Sequence variants of a minibinder for Entamoeba Mediator subunit 31

The starting design is a helical minibinder of 93 residues, and the prediction cannot settle on how it sits against its target. That target is Mediator of RNA polymerase II transcription subunit 31, from Entamoeba.

Target sequence: MSNSIDMRSTSELGEKKRFEYELDFLQSLANPHYIQYLAYHKYLRKTDMIHFLKYLQYWKQPNYIKFIQYPACLYYLEQLQNPDFRQACENPEIMKNIIDQHEAHFTYYKVNRTPVVPKVDELNTTSKPMDTTPN

Starting binder: SLKDPKKVAEKFLEIYRKANKNNKIKLLGRLFYLSTKAWGDPISPQMALEFAKFFVDQLTAPDIEAVIEGLIEQSVDKMSEEDVKLLLSPNVN

Co-folded model of the target and the binder:
């Protein structure tokens, strides 16, 4: 007579765990190092993984997309639908270029904001003090 | 206040909705860059624009606006006041 409550509670906990698992996996795709890991271990060749990546595209719908904190994950999810992209990720040079492009802006941004004035006298410090070099 | 998330989102969306496609891409790329910078893990400006072009080309306007609202709500309190002013600038040069 009262066994329906246990089955409902178990089903609701399972649905919450699946939601959290799918979201965690999807958002990990925003990290190109994680894509490199998947490619290195040949997960991107597995039929079940390819089907799972296709299945995860439902997170683009309005009721699910609001939970996305890392928009890059949807970009890489779309790229991973392409077999040529999945194969390219297994090339270490291509994967290094993707990672470098993802991370390169910080150094570029600082150089563009700060004027650079060469200081020849500081580069040629023949009268340098002992061990107490400033900087 | 300049950093009220709802006020910032409404203002950004007003600017975004009026923009042509190329300026929508630039505005959305600015949001992606500044939101990742606010979390301490900034993406490159080139990648921010590439992600923005993907969103504008592949997603519907309501879906993109939901992402805009979510990102601003999650990120604006971590942005500097200078970056919030940049976010809301109509000039996308």
């Amino acid at each position: 007579m009262s066994n329906s409550i246990d089955m409902r509670s178990t089903s609701e906990l399972g649905e919450k765990k699946r939601f959290e698992y799918e979201l965690d996996f999807l958002q990990s795709l925003a990290n190109p190092h994680y894509i490199q890991y998947l490619a290195y271990h040949k997960y991107l060749r597995k039929t079940d993984m390819i089907h799972f990546l296709k299945y995860l595209q439902y997170w683009k719908q309005p009721n699910y997309i609001k939970f996305i904190q890392y928009p890059a994950c949807l970009y890489y999810l779309e790229q991973l639908q392409n077999p040529d992209f999945r194969q390219a990720c297994e090339n270490p040079e291509i994967m290094k270029n993707i990672i470098d492009q993802h991370e390169a802006h910080f150094t570029y941004y600082k150089v563009n904001r700060t004027p650079v004035v060469p200081k020849v006298d500081e580069l040629n410090t023949t009268s340098k003090p002992m061990d107490t070099t400033p900087n | 206040s300049l950093k009220d998330p709802k006020k910032v989102a409404e203002k950004f969306l007003e600017i975004y909705r009026k923009a042509n496609k190329n300026n929508k891409i630039k505005l959305l790329g600015r949001l992606f860059y500044l939101s990742t910078k606010a979390w301490g893990d900034p993406i490159s400006p080139q990648m921010a624009l590439e992600f923005a072009k993907f969103f504008v080309d592949q997603l519907t306007a309501p879906d993109i606006e939901a992402v805009i609202e979510g990102l601003i709500e999650q990120s604006v309190d971590k942005m500097s006041e200078e970056d919030v002013k940049l976010l809301l600038s109509p000039n996308v040069n």

Nobody has measured binding here; every structure and outcome is a computed prediction. Each round makes one replacement in the parent sequence, meaning the best design so far, and is judged against it.

Round 1. Should we worry that L59->F might spoil predicted binding?

Result: No, binding is predicted to improve greatly. The binder now has a well-defined placement, with F59, in a loop, resting against target K60 and I65. The aromatic ring probably covers the isoleucine and the lysine's hydrocarbon stem better than leucine can. F59 is carried forward.

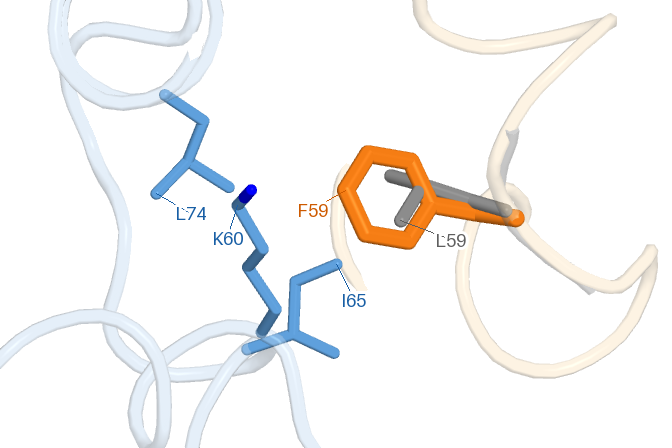
L59->F by target K60, I65 and L74, with the old binder overlaid on the new pose (old side chain gray, new one orange, target residues blue). Dashes in these pictures mark polar contacts in a single prediction; the description keeps to bonds found in a majority of the models.

Round 2. True or false: the L71->V variant is predicted to bind less tightly than the parent sequence.

Result: True, by a wide margin. Binder L71, on helix 4, lies against target Q69 and P71, and with valine there the binder cannot be placed reliably. Valine is shorter and less comfortable in a helix, so it may fail to reach this patch.

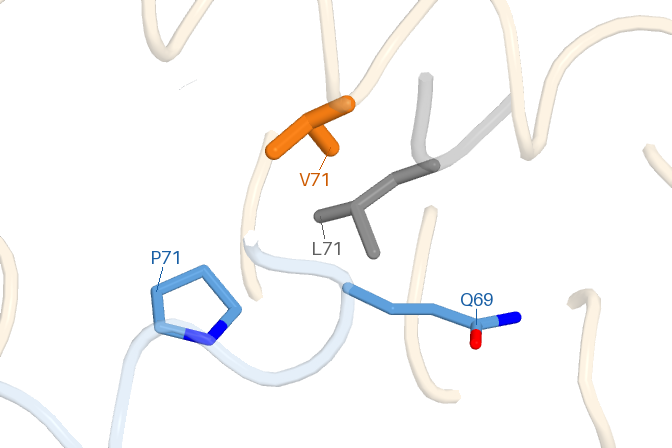
L71->V beside target Q69 and P71.

Round 3. Is the L71->F variant predicted to be the better binder?

Result: No, it is predicted to be much worse. The placement again becomes uncertain, leaving no dependable contacts to interpret. Since both a smaller and a larger hydrophobic residue do poorly, the surface at target Q69 and P71 seems to select for leucine's shape.

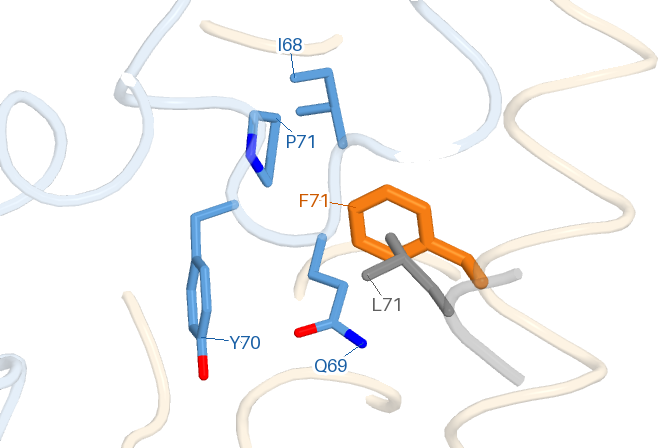
L71->F beside target I68, Q69, Y70 and P71.

Round 4. Which is expected to bind more tightly, the D41->Q variant or the parent sequence?

Result: The variant is predicted to be tighter. Neither residue makes a consistent target contact from this binder loop, but the binder shifts and its M47 meets target Y75. Removing a negative charge may help indirectly, though the contacts do not show how. Q41 joins the parent sequence.

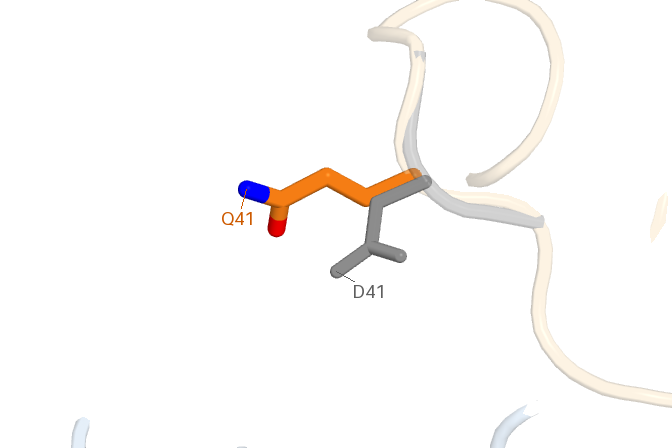
D41->Q, with no target residue near enough to draw.

Round 5. Is the E50->P variant modelled as a stronger binder?

Result: No, it is modelled as far weaker. Binder E50, on helix 3, leans on target Y75 and hydrogen bonds to it. With proline, no trustworthy arrangement emerges. Its side chain cannot make that bond, and its ring tends to distort helices, so either effect could contribute.

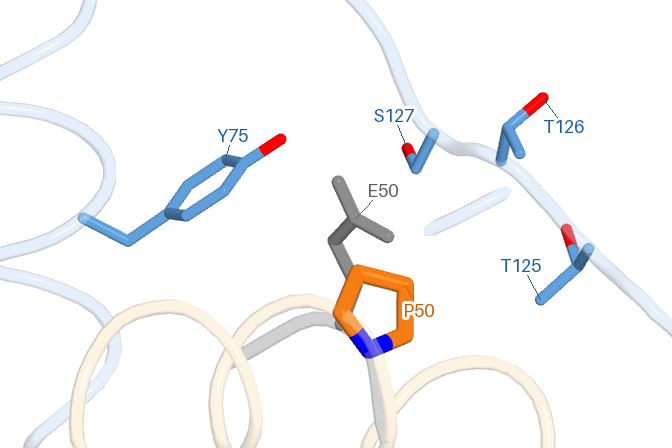
E50->P overlaid on the earlier design's pose, near target Y75, T125, T126 and S127.

Round 6. Is there reason to fear that F54->W hurts predicted binding?

Result: Yes, binding is predicted to worsen sharply. From helix 3, tryptophan touches target L74, Y75 and E78 just as phenylalanine does. However, the binder moves, and its M47 and E50 both lose target Y75, hydrogen bond included. The larger ring appears to keep its own partners at its neighbours' expense.

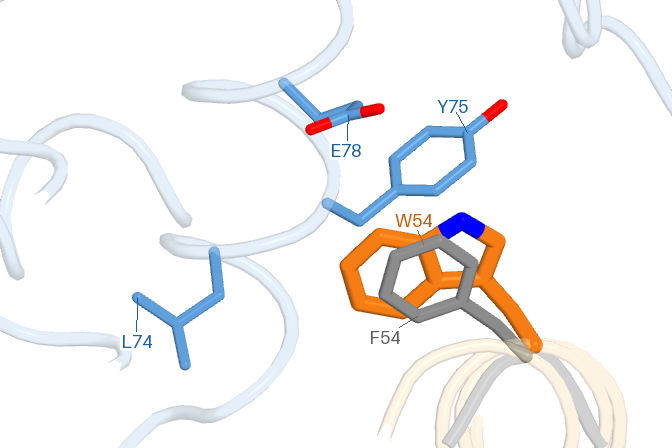
F54->W by target L74, Y75 and E78, with the old binder overlaid on the new pose.

Round 7. True or false: V67->Y loosens predicted binding relative to the parent sequence.

Result: False; predicted binding is roughly equal. On helix 4, valine touches target I65, while tyrosine also reaches I68 and P71 and hydrogen bonds to the I68 backbone. As the binder shifts, its W39 meets target Q69, but its F59, D63 and L71 lose target L74, I65 and P71, respectively. Gains and losses seem to cancel, and V67 stays.

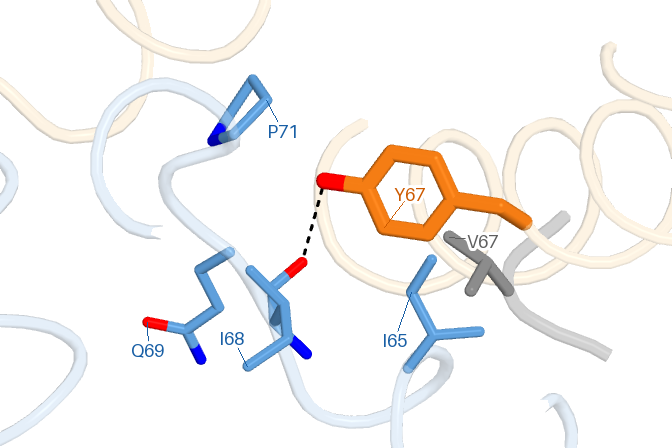
V67->Y among target I65, I68, Q69 and P71.

Round 8. With Q41 now in the binder, is L71->F predicted to be an improvement?

Result: No, it is again predicted to be much worse. This time the contacts can be read: phenylalanine keeps leucine's partners, target Q69 and P71, and adds I68 and Y70. Yet binder M47, F51 and F59 come away from target Y75, Y76 and L74, respectively. The extra bulk probably tilts the binder off its other supports.

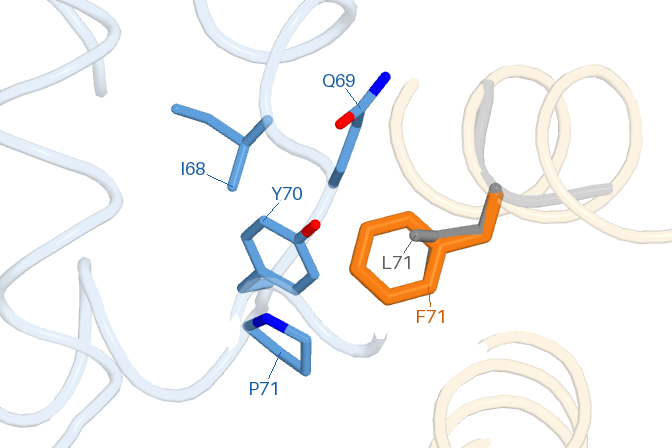
L71->F by target I68, Q69, Y70 and P71, with the old binder overlaid on the new pose.

Round 9. Compare the D63->W variant with the parent sequence: which has the tighter predicted binding?

Result: The parent sequence, by a long way. Binder D63, on helix 4, sits against target P62 and I65. Tryptophan leaves the binder's position unresolved, perhaps because its large double ring cannot fit where the small aspartate does.

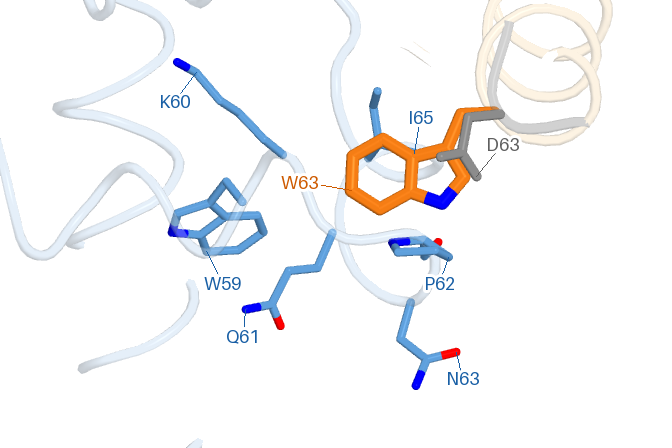
D63->W overlaid on the earlier design's pose, near target K60, Q61, P62 and I65.

Round 10. Should we be concerned about what F54->H does to predicted binding?

Result: Yes, a large loss is predicted. Histidine retains target Y75 and E78 but gives up L74, and the binder shifts. A smaller, more polar ring is likely a poor partner for that leucine. Taken with the tryptophan result, this suggests that both size and hydrophobicity matter at binder position 54.

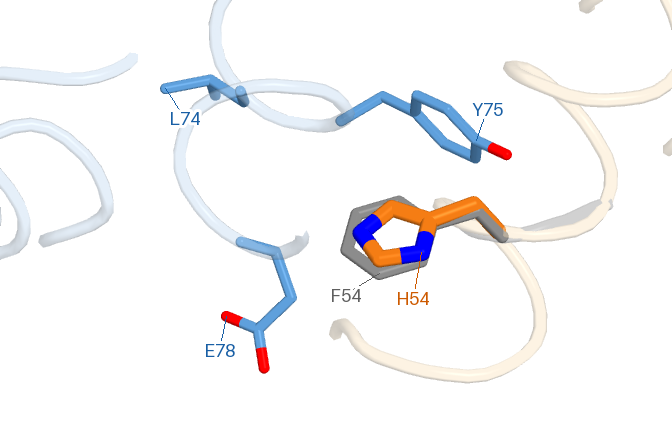
F54->H by target L74, Y75 and E78, with the old binder overlaid on the new pose.

Round 11. True or false: the D63->Y variant is expected to bind less tightly than the parent sequence.

Result: True, the expected drop is large. Tyrosine keeps aspartate's contact with target P62 but loses I65. In the altered arrangement, binder M47 leaves target Y75 and binder F59 leaves target L74. Once more, an aromatic ring seems too bulky for this spot.

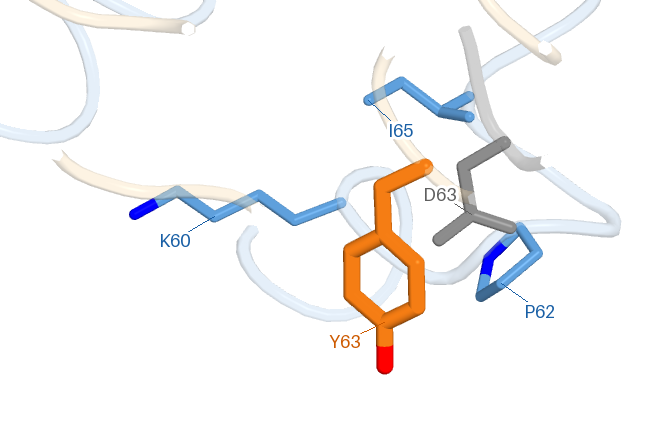
D63->Y beside target K60, P62 and I65.

Round 12. Is the E50->Y variant predicted to be the better binder?

Result: No, it is predicted to be far worse. Like glutamate, tyrosine touches target Y75 and hydrogen bonds to it, and a shift brings binder W39 onto target Q69 and Y70. But binder S44 loses its hydrogen bonds to the backbone of target Q101 and H102, and binder M47 loses target Y75. Preserving the local bond apparently cannot make up for those losses.

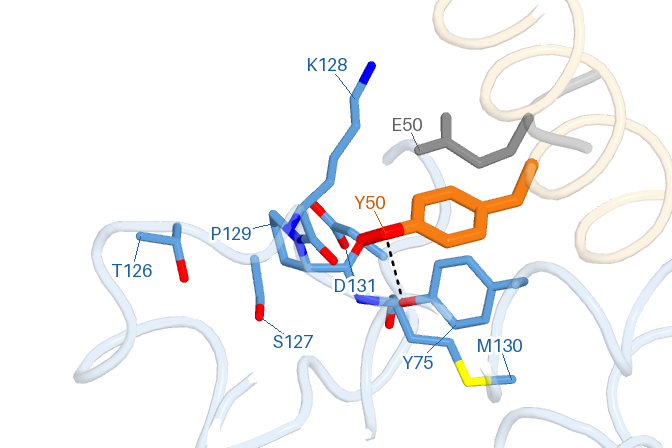
E50->Y near target Y75 and the stretch from T126 to D131.

Round 13. Which is modelled as the tighter binder, the Q46->E variant or the parent sequence?

Result: Neither; the predictions look equivalent. Binder Q46, on helix 3, only grazes target L123, and glutamate has no lasting contact. Although the binder shifts, this position seems too peripheral for the added charge to matter. Q46 stays.

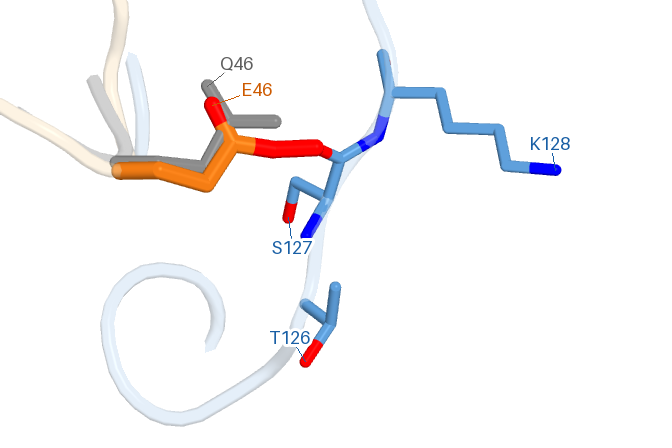
Q46->E near target T126, S127 and K128, with the old binder overlaid on the new pose.

Round 14. Does D63->L give a stronger predicted binder?

Result: No, it is predicted to be weaker, though less severely than the aromatic variants here. Leucine touches target Q61 and P62 in place of P62 and I65. The binder moves, losing its S44 hydrogen bonds and the contact between its M47 and target Y75. Every replacement tried at position 63 is both larger than aspartate and uncharged, so size and charge cannot be separated.

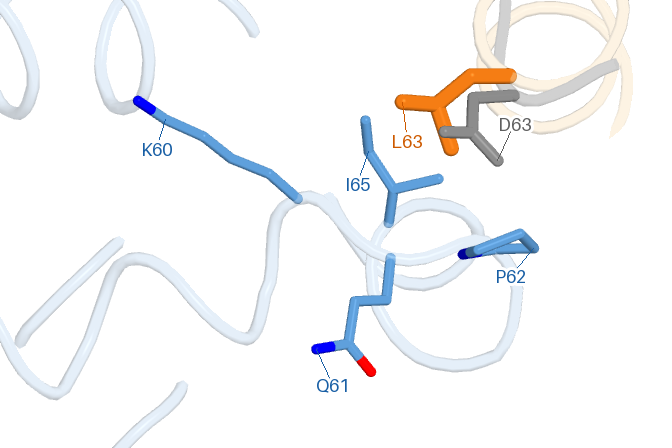
D63->L beside target K60, Q61, P62 and I65.

Round 15. Should we worry that M47->H might undermine predicted binding?

Result: Yes, binding is predicted to suffer badly. From helix 3, methionine spans target Y75, Q101 and H102, whereas histidine reaches only H102. The shifted binder gains a hydrogen bond from its Q74 to the backbone of target K66, but its I43 loses target H102 and its S44 hydrogen bonds disappear. A flexible, nonpolar chain probably bridges these target helices better than a rigid, polar ring.

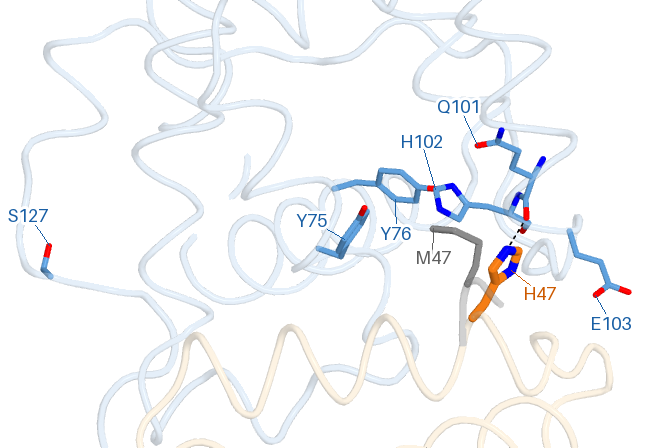
M47->H among target Y75, Y76, Q101, H102 and E103.

Round 16. True or false: the F51->I variant is predicted to bind less tightly than the parent sequence.

Result: False; it is predicted to bind more tightly. On helix 3, phenylalanine contacts target A72, Y75, Y76 and H102. Isoleucine keeps A72 and Y75 and exchanges the others for target P71 as the binder resettles. The more compact hydrophobic side chain may let the helix seat better. I51 is kept.

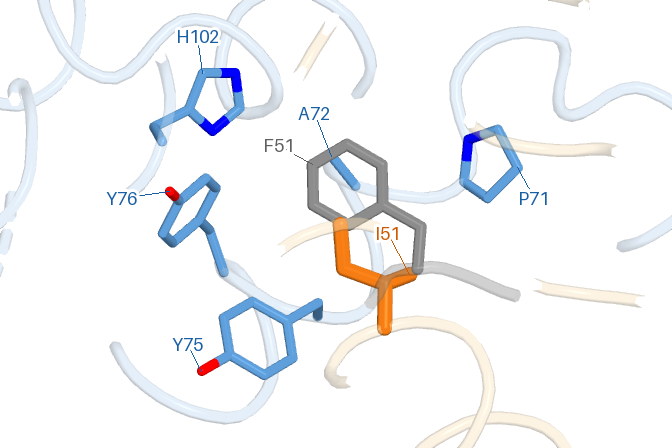
F51->I among target P71, A72, Y75, Y76 and H102.

The best design in the series is L59->F + D41->Q + F51->I. It is predicted to bind far better than the start, and its interface is modelled with confidence.

Final binder: SLKDPKKVAEKFLEIYRKANKNNKIKLLGRLFYLSTKAWGQPISPQMALEIAKFFVDQFTAPDIEAVIEGLIEQSVDKMSEEDVKLLLSPNVN

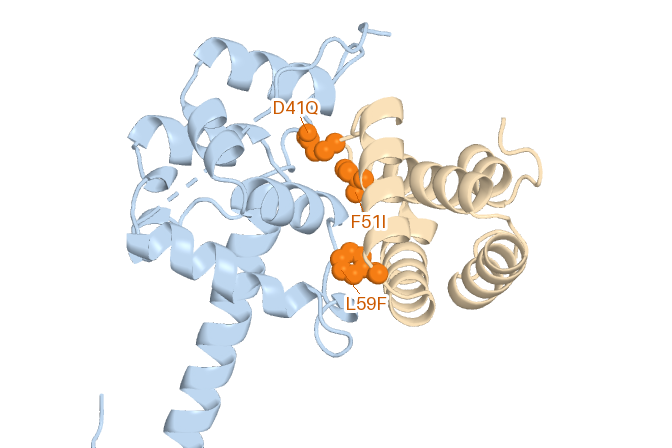
The whole final complex, with the target pale blue, the binder pale orange and the side chains that differ from the start as orange spheres.

So what does this target want? The predictions favor well-fitted hydrophobic cover over target I65, P71, A72, L74 and Y75. On the binder, that means phenylalanine at 59 and 54, leucine at 71, compact isoleucine at 51 and flexible methionine at 47. Binder F32 and F55 also meet target P71, although neither is varied here.

Around this core, the predictions favor small, acidic aspartate at binder position 63, glutamate at 50 bonding to target Y75, and neutral glutamine at 41, which touches target Y109 in the final complex. Hydrogen bonds also link binder S44 to the backbone of target Q101 and H102, and binder Q74 to target Q69. The binder tolerates glutamate at 46 and tyrosine at 67 without gain.

The predictions argue against added bulk at binder positions 50, 54, 63 and 71, histidine at 47 or 54, valine at 71 and proline at 50. Above all, they favor side chains that fit without dislodging their neighbours, since many of the poorer variants pull binder M47 off target Y75 or break the hydrogen bonds of binder S44.